How do you cover a greasy patch of protein without stranding the charges around it? That is the problem posed by our target, a four-helix bundle protein from the Patescibacteria group, or perhaps one domain of it. Its site mixes hydrocarbon and aromatic side chains with arginines and a glutamate, and a binder has to accommodate both kinds.

Here is the target: MTKDKWHKMSLAQQMGNIGSEVYRLINSKEKGDSKSAQSSFIRALELIDLTIEDKRWKGRLFEILRLREIICNFYLDKNVYNVSVENLNKYFIPFALISNQRILQ

And here is the starting design, a helical minibinder of 92 residues: MKEYIKKFKKILEKLLELFEGKNPEMSMLTEVILEELEEVENLSSKNSEKEIKAQIKFLMENLIIFLKQYKSEEGNKKIDELIKELEELKKE

Predicted complex (target, then binder):
Amino acid sequence: MTKDKWHKMSLAQQMGNIGSEVYRLINSKEKGDSKSAQSSFIRALELIDLTIEDKRWKGRLFEILRLREIICNFYLDKNVYNVSVENLNKYFIPFALISNQRILQ
Amino acid sequence: MKEYIKKFKKILEKLLELFEGKNPEMSMLTEVILEELEEVENLSSKNSEKEIKAQIKFLMENLIIFLKQYKSEEGNKKIDELIKELEELKKE
């Protein structure tokens, strides 16, 4: 995913794609597939960092930094934020729904 | 149409004030809906008013569903008021 292509996506699309990688991370950890979990973790952080760099959201998305920490702590098996797997999965559902329901363009 | 969008933005701003610093999940959802609404506004010249309003109503429907799923016992009165405002605005 190139920076230019990512920064043309809506916030809903960016969050939906991040959610797809986090879903893959969760499933890989549950299966004990550490290679797939690491790959999904790295991709999720790369996408989150691209969203942080998106000038359209500058100064407005401080929650994305907390999300980044939650994903890191989840991957490292640290429970600093006390976020369950169920809640982490549920977090991303609305963004996919909003992204998929756009009827314009 | 500009007044319709302005009314929805005002409700979103009130929700952001309620959630910001207290509920990161609902804060992010509110920001995403606000950004989507601004994109719809930017597309108004390329689309019919009927299409623009339909998209705005889909955003309202989704927001209402997620607000109803989210409830805390304290502060629910203000959220319930905003849900009613959204439902009334959606009928316009």
């Amino acid at each position: 995913m190139t920076k230019d292509k990512w920064h043309k996506m809506s916030l809903a699309q960016q969050m939906g794609n991040i959610g797809s990688e986090v879903y893959r991370l969760i499933n890989s950890k549950e299966k004990g597939d550490s290679k797939s979990a690491q790959s999904s973790f790295i991709r999720a952080l790369e996408l989150i960092d691209l969203t942080i760099e998106d000038k359209r959201w500058k100064g407005r998305l401080f929650e994305i930094l907390r999300l980044r920490e939650i994903i890191c702590n989840f991957y490292l098996d640290k429970n600093v934020y006390n976020v369950s797997v169920e809640n982490l999965n549920k977090y991303f559902i609305p963004f996919a729904l909003i992204s998929n329901q756009r009827i314009l363009q | 149409m500009k007044e319709y969008i302005k009314k929805f933005k005002k409700i979103l701003e009130k929700l952001l004030e309620l959630f910001e610093g207290k509920n990161p999940e609902m804060s992010m959802l509110t920001e995403v809906i606000l950004e989507e609404l601004e994109e719809v506004e930017n597309l108004s010249s390329k689309n019919s008013e009927k299409e623009i309003k339909a998209q705005i109503k889909f955003l309202m429907e989704n927001l209402i569903i997620f607000l109803k799923q989210y409830k805390s016992e304290e502060g629910n009165k203000k959220i319930d008021e905003l849900i009613k405002e959204l439902e009334e605005l959606k009928k316009e």

Every structure and every effect on binding you will hear about comes from computation, not from experiment. The binder lays its second helix across the site, with help from its third. Mutations are always in the binder, and the partners I name for them are always in the target. Each variant is compared with the reference, the best design so far.

We begin with E36T/E39Y/F66I. E36 packs against I98 and forms a salt bridge with R102, E39 grazes R102, and F66 rests on P94. The predicted classification is strongly affinity-reducing. No reliable pose emerges, so we can only suspect that removing both acids near R102 contributes.

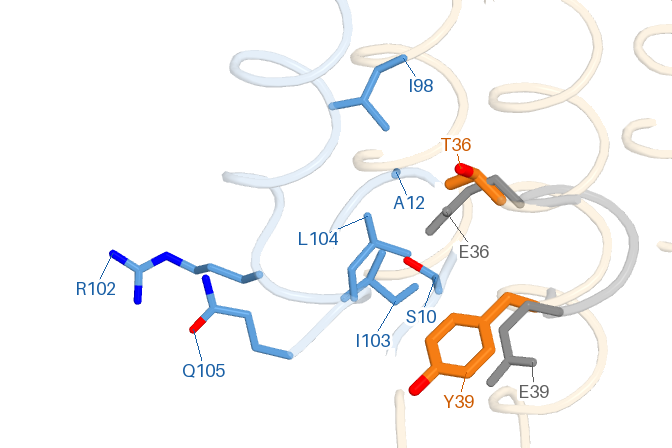
E36T and E39Y near target I98 and R102, with old side chains gray, new ones orange and target residues blue. These views use one predicted model apiece and draw its polar contacts as dashes; the text follows the consensus of the predictions, so the two can differ.

Now take V32I/I33W/N47Q/E51A. V32 sits among L11, A12, F95 and I98, I33 touches I98, and N47 and, faintly, E51 reach L104. The modelled interaction is greatly weakened, again with no trustworthy pose. Larger side chains at 32 and 33 may crowd the hydrophobic patch.

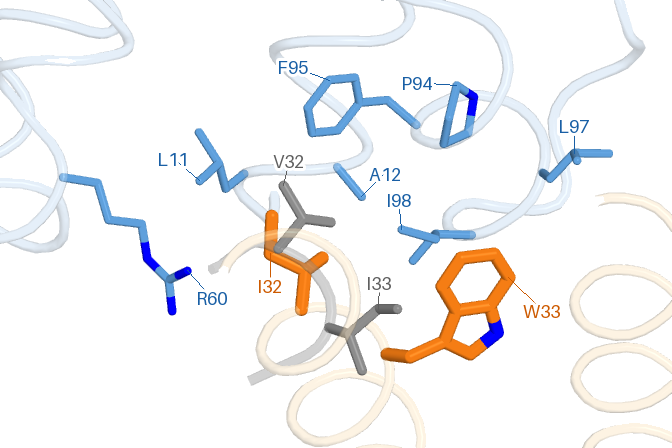
V32I and I33W beside target L11, A12, F95 and I98.

In E25H/S27A/E31D/I33V, the outgoing E25 lies against Y91, S27 against E63 and I33 against I98, while E31 pairs with R60 and touches L61. All told, this variant is predicted to bind more strongly, and it becomes the reference. H25 hydrogen-bonds to the Y91 backbone and packs against Y91 and F95; a ring plausibly suits these aromatics better than a carboxylate. D31 keeps the R60 bridge, and binder E20 joins it as E35 lets go. A27 and V33 make only light contact. No single mutation can claim the gain.

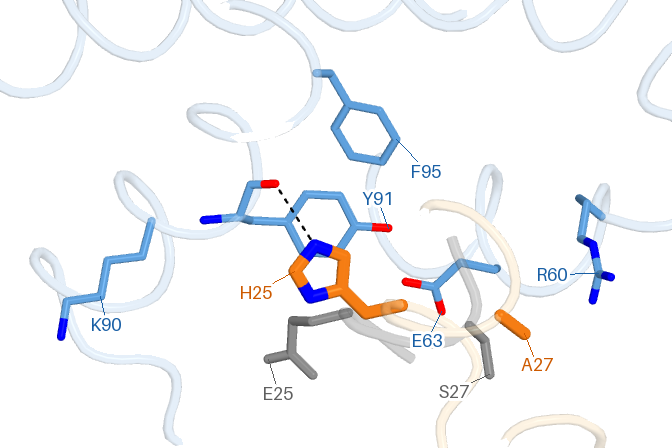
E25H and S27A with target R60, E63, Y91 and F95.

Q55K/F66Q changes the third helix, where Q55 leans on R102 and I103, and F66 covers P94, L97 and I98. It is classed as affinity-neutral in the prediction, so the reference stands. K55 moves to Q105 and Q66 retains only P94, suggesting that a large ring is dispensable at 66.

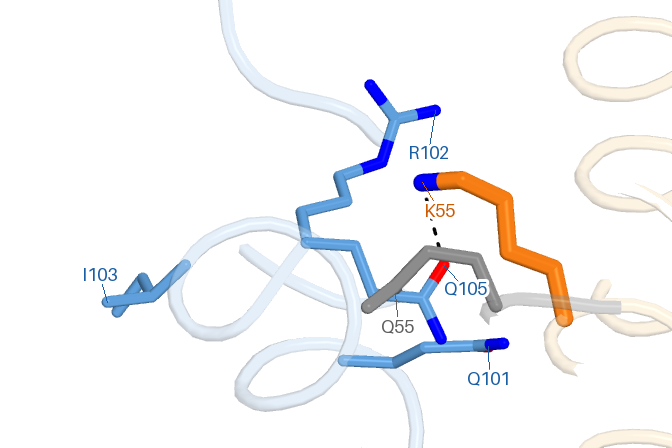
Q55K near target R102, I103 and Q105.

L12A/F66L replaces that same phenylalanine, along with a first-helix leucine that has no steady partner. The computed interaction is strengthened, and both mutations are carried forward. Yet the new alanine stays out of contact and L66 touches only P94, so the contacts leave the gain unexplained.

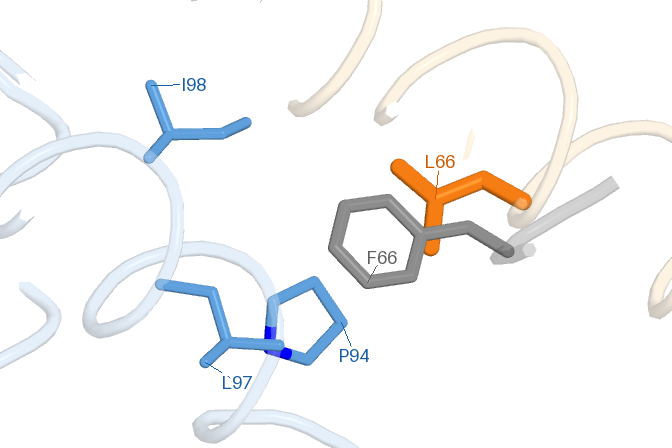
F66L beside target P94, L97 and I98.

Consider V33I/E36Q/N62H/L66N. V33 brushes I98, E36 holds I98 and R102, N62 touches I98 and hydrogen-bonds to Q101, and L66 sits on P94. Overall, the variant is expected to bind far more weakly. I33 and N66 keep the old contacts, and H62 reaches the P94 backbone, L97 and I98. But the R102 bridge and Q101 bond disappear, as does binder Q55's bond to I103. These polar losses may outweigh the new packing.

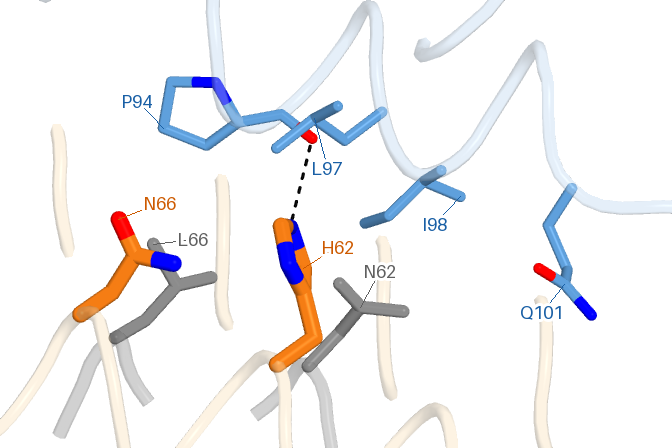
N62H and L66N with target P94, L97, I98 and Q101.

Next is E20P/E35D/K46R/L66N. E20 pairs with R60, E35 lies on W57, L66 lies on P94, and K46 has no steady partner. The prediction classes it as affinity-reducing. P20 loses the salt bridge and D35 forms one to R60 while leaving W57; R46 stays free and N66 stays on P94. Perhaps the replacement bridge cannot repay the lost packing, which includes binder V40 and N47 on L104.

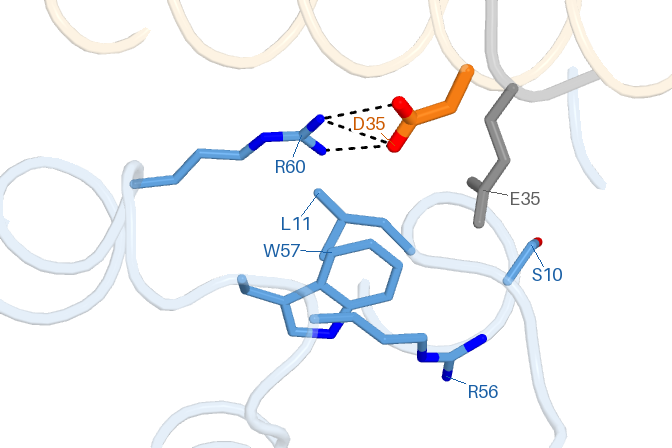
E35D near target R56, W57 and R60.

H25F/A27E/Q55V involves H25, bonded to the Y91 backbone, A27, just touching R60, and Q55, now bonded to the backbone of Q101 and I103. The predicted interaction is much weakened, and the pose is uncertain. Neither phenylalanine nor valine has a side chain that can hydrogen-bond, which is one possible cause.

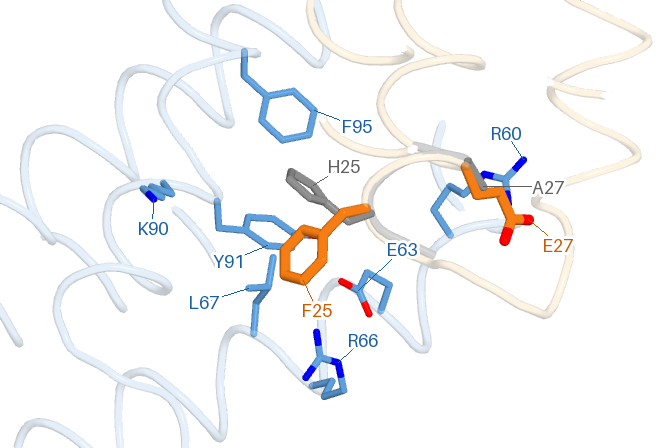
H25F and A27E, laid onto the earlier design's pose, near target R60, E63, Y91 and F95.

With L29F/L43T we change two leucines: L29 on P94 and F95, and L43 on L104 and Q105. On balance, modelled binding is weaker. F29 extends to I98, but binder V32 loses that contact, and T43 leaves the target altogether. The ring may merely displace a neighbor, while the short threonine gives up packing.

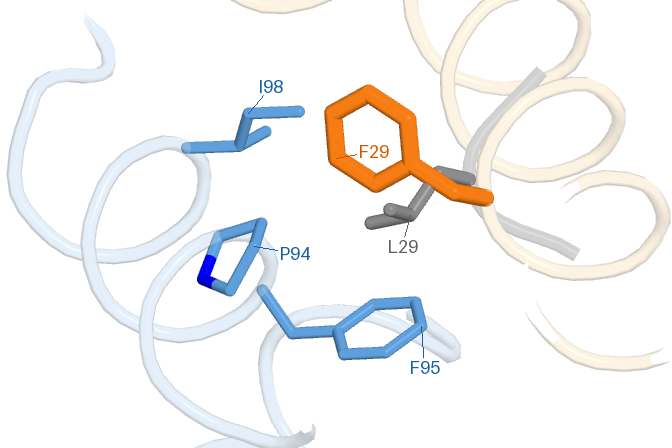
L29F with target P94, F95 and I98.

H25S/A27L/L43W/Q55V revisits the backbone bonds of H25 and Q55, the light touch of A27 on R60, and L43's contact with L104 and Q105. The computed verdict is strongly affinity-reducing. Without a dependable pose, lost hydrogen bonds and added bulk both remain suspects.

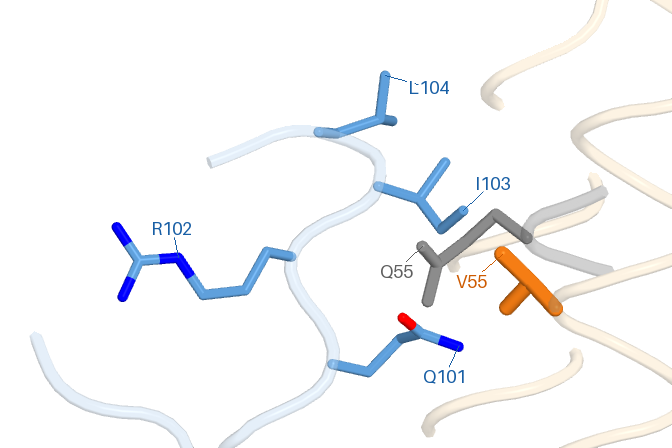
Q55V near target Q101, I103 and L104.

In V40W/N62L, the valine packs against L104, and the asparagine touches I98 and bonds to Q101. The interaction is predicted to be weakened. W40 covers I103 and L104, and L62 covers P94 and I98. However, the Q101 bond goes, along with binder Q55's bond to I103, so extra hydrophobic surface seems a poor exchange here.

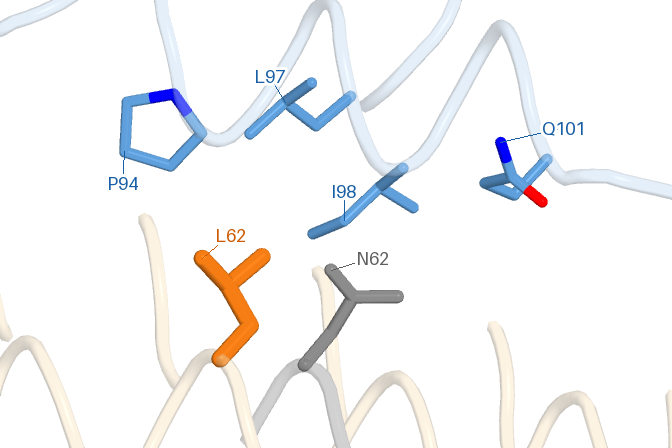
N62L with target P94, I98 and Q101.

Now L16V/P24K/Q55S. L16 grazes R60, P24 rests on E63, and Q55 bonds to the Q101 and I103 backbone. Altogether, the variant is computed to bind far more weakly. V16 changes little, and K24 hardly meets E63 despite its opposite charge. S55 still touches L104 but makes neither backbone bond, probably because serine is too short.

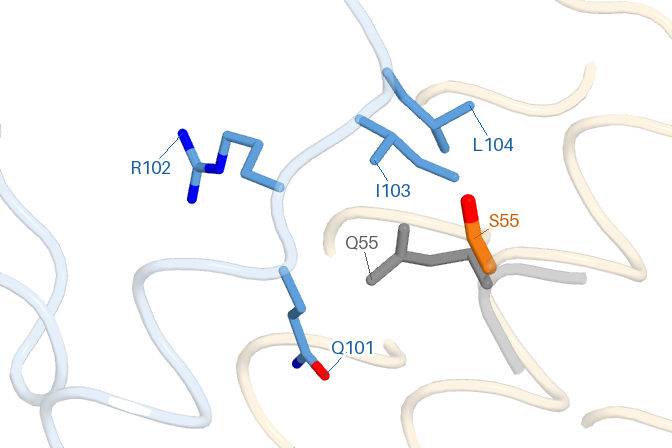
Q55S near target Q101, I103 and L104.

A27H/E36S/N62M alters A27 beside R60, E36 on I98 and R102, and N62 on I98 and Q101. Its predicted class is affinity-reducing. H27 hydrogen-bonds to R60, but binder E20 loses its bridge there. S36 gives up R102, and M62 trades Q101 for packing on P94 and L97. The new contacts apparently do not cover the polar losses.

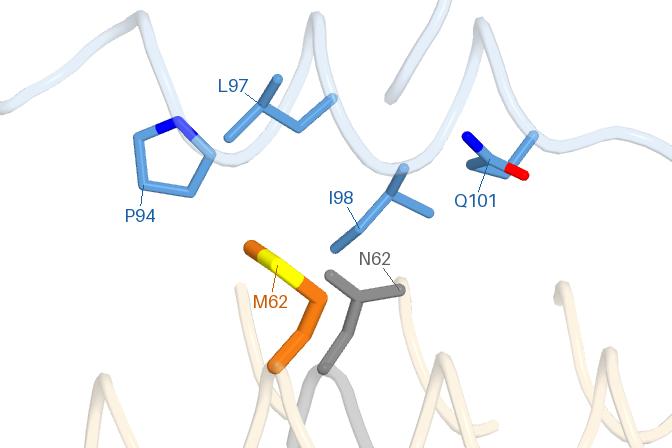
N62M with target P94, L97 and Q101.

L16K/D31S changes two neighbors of R60: L16 skims it and D31 forms a salt bridge with it. The modelled interaction is weakened. K16 and S31 both find E63, but K16 brings positive charge close to R60, which loses its bridges to both D31 and E20 of the binder. This arginine seems to prefer acidic company.

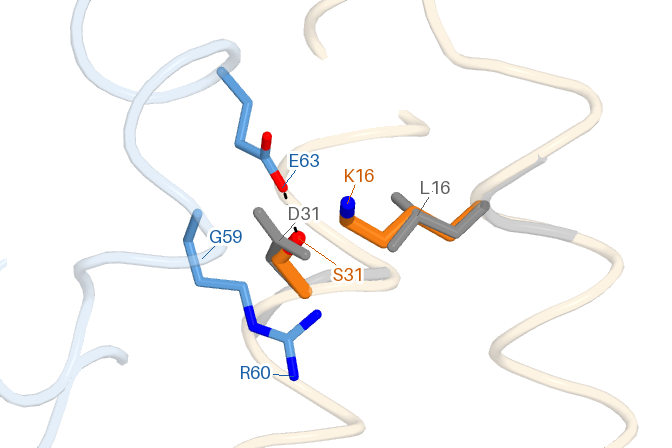
D31S and L16K near target R60 and E63, with the old binder laid onto the new pose.

For L29I/E36D/K46R, recall that L29 covers P94 and F95, E36 reaches I98 and R102, and K46 is free. All told, expected binding is weaker. I29 keeps its partners and R46 only brushes Q105. D36 bonds to Q101 but loses both old contacts, so length may matter at 36 as well as charge.

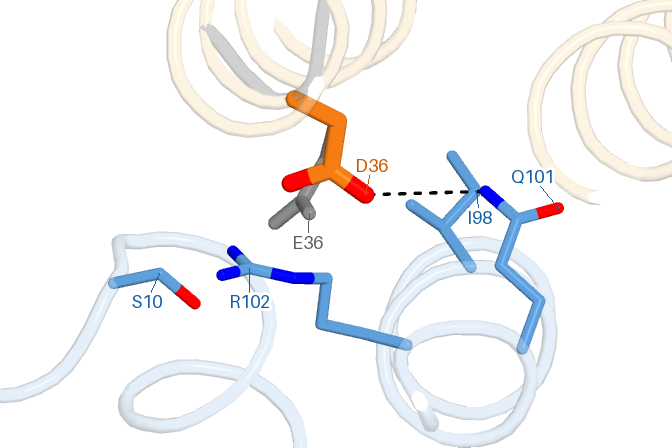
E36D near target I98, Q101 and R102.

E20D/N23D/H25Q/T30I takes in E20, paired with R60, H25, on Y91 and F95, and two residues without steady partners. It comes out as affinity-reducing in the model. D20 keeps the bridge, Q25 keeps the backbone bond and packing, and D23 and I30 stay free. The contacts do not account for the loss.

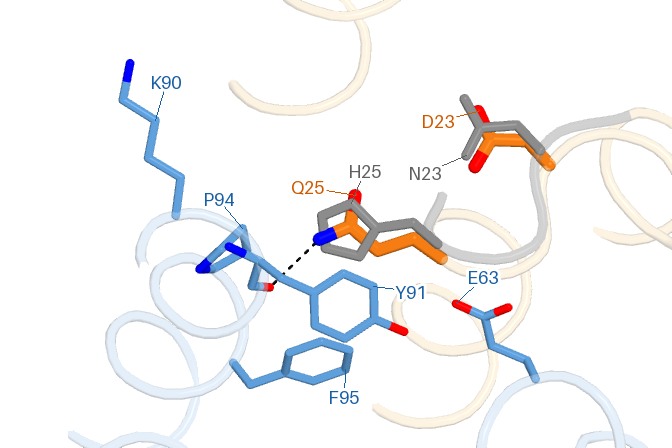
H25Q and N23D near target E63, Y91 and F95.

In V32A/Q55K/F58Y, V32 packs among L11, A12, F95 and I98, Q55 holds the Q101 and I103 backbone, and F58 barely reaches those same two residues. The predicted interaction is strengthened, giving us a new reference. Binder A32 keeps all its partners but I98. K55 bonds to the N100 backbone, and Y58 bonds to the L97 backbone while packing on L97 and N100. A smaller residue at 32 may let the helix settle as the tyrosine hydroxyl adds an anchor, though none is tested alone. Notice that binder E36 loses its R102 bridge, so that pair is not essential.

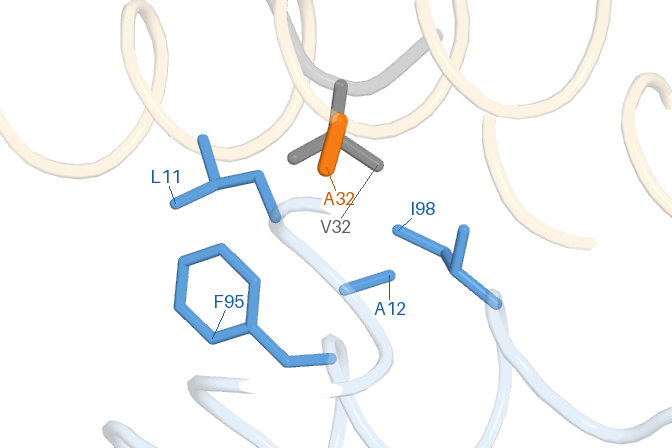
V32A with target L11, A12, F95 and I98.

Then comes E20D/M28F/D31E/K55Q. E20 and D31 pair with R60, M28 nestles among M15, R60, E63, I64 and F95, and K55 bonds to N100. Taken together, the variant is predicted to bind more weakly. Both bridges survive, F28 and E31 add L11, and Q55 bonds to the Q101 backbone. But binder H25 leaves F95 and Y58 loses its packing on L97, hinting that the extra bulk shifts the helices.

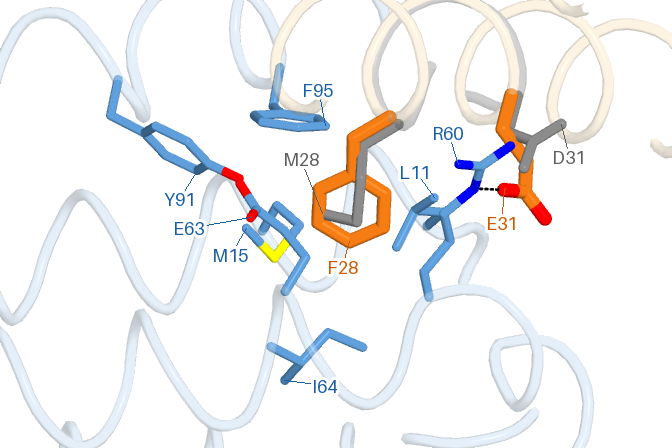
M28F and D31E with target L11, M15, R60, I64 and F95.

V40I/L66Q changes V40, now without a steady partner, and L66, on P94. The computed classification is affinity-neutral, and the reference stays. I40 reaches Q101 and Q66 still touches P94, again suggesting some latitude at 66.

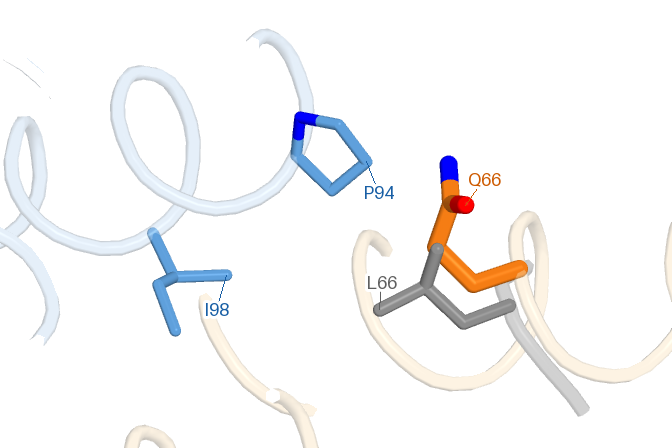
L66Q near target P94 and I98.

The best design therefore carries L12A/E25H/S27A/E31D/V32A/I33V/Q55K/F58Y/F66L. It has a confidently modelled interface and is predicted to bind far more strongly than the start.

Here is its sequence: MKEYIKKFKKIAEKLLELFEGKNPHMAMLTDAVLEELEEVENLSSKNSEKEIKAKIKYLMENLIILLKQYKSEEGNKKIDELIKELEELKKE

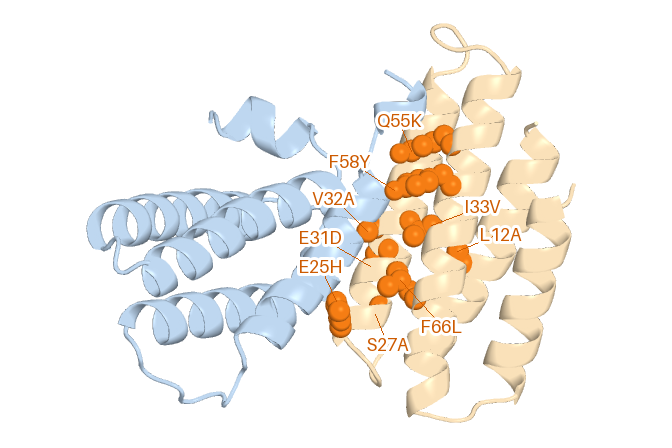
The final complex, with the target pale blue, the binder pale orange and side chains that differ from the start as orange spheres.

So what does this target want? Remembering that the mutations always came in groups, the predictions favor modest hydrophobic side chains at the center: binder M28, L29, A32 and V33 over the target's L11, A12, M15, P94, F95 and I98. They favor acids at binder 20 and 31 facing R60, and a glutamate at 35 beside R56 and W57. Around the edge they favor side chains that both pack and hydrogen-bond to the target's backbone: histidine at 25 for Y91, a long polar residue at 55 near N100, and tyrosine at 58 for L97. Position 66, over P94, accepts leucine or glutamine.

The predictions disfavor large aromatics at binder 28, 29 and 33, positive charge beside the target's R60, and short side chains at 55. Every variant replacing binder E36 or N62 also fares worse. Above all, they discourage trading well-placed polar contacts for extra hydrophobic bulk.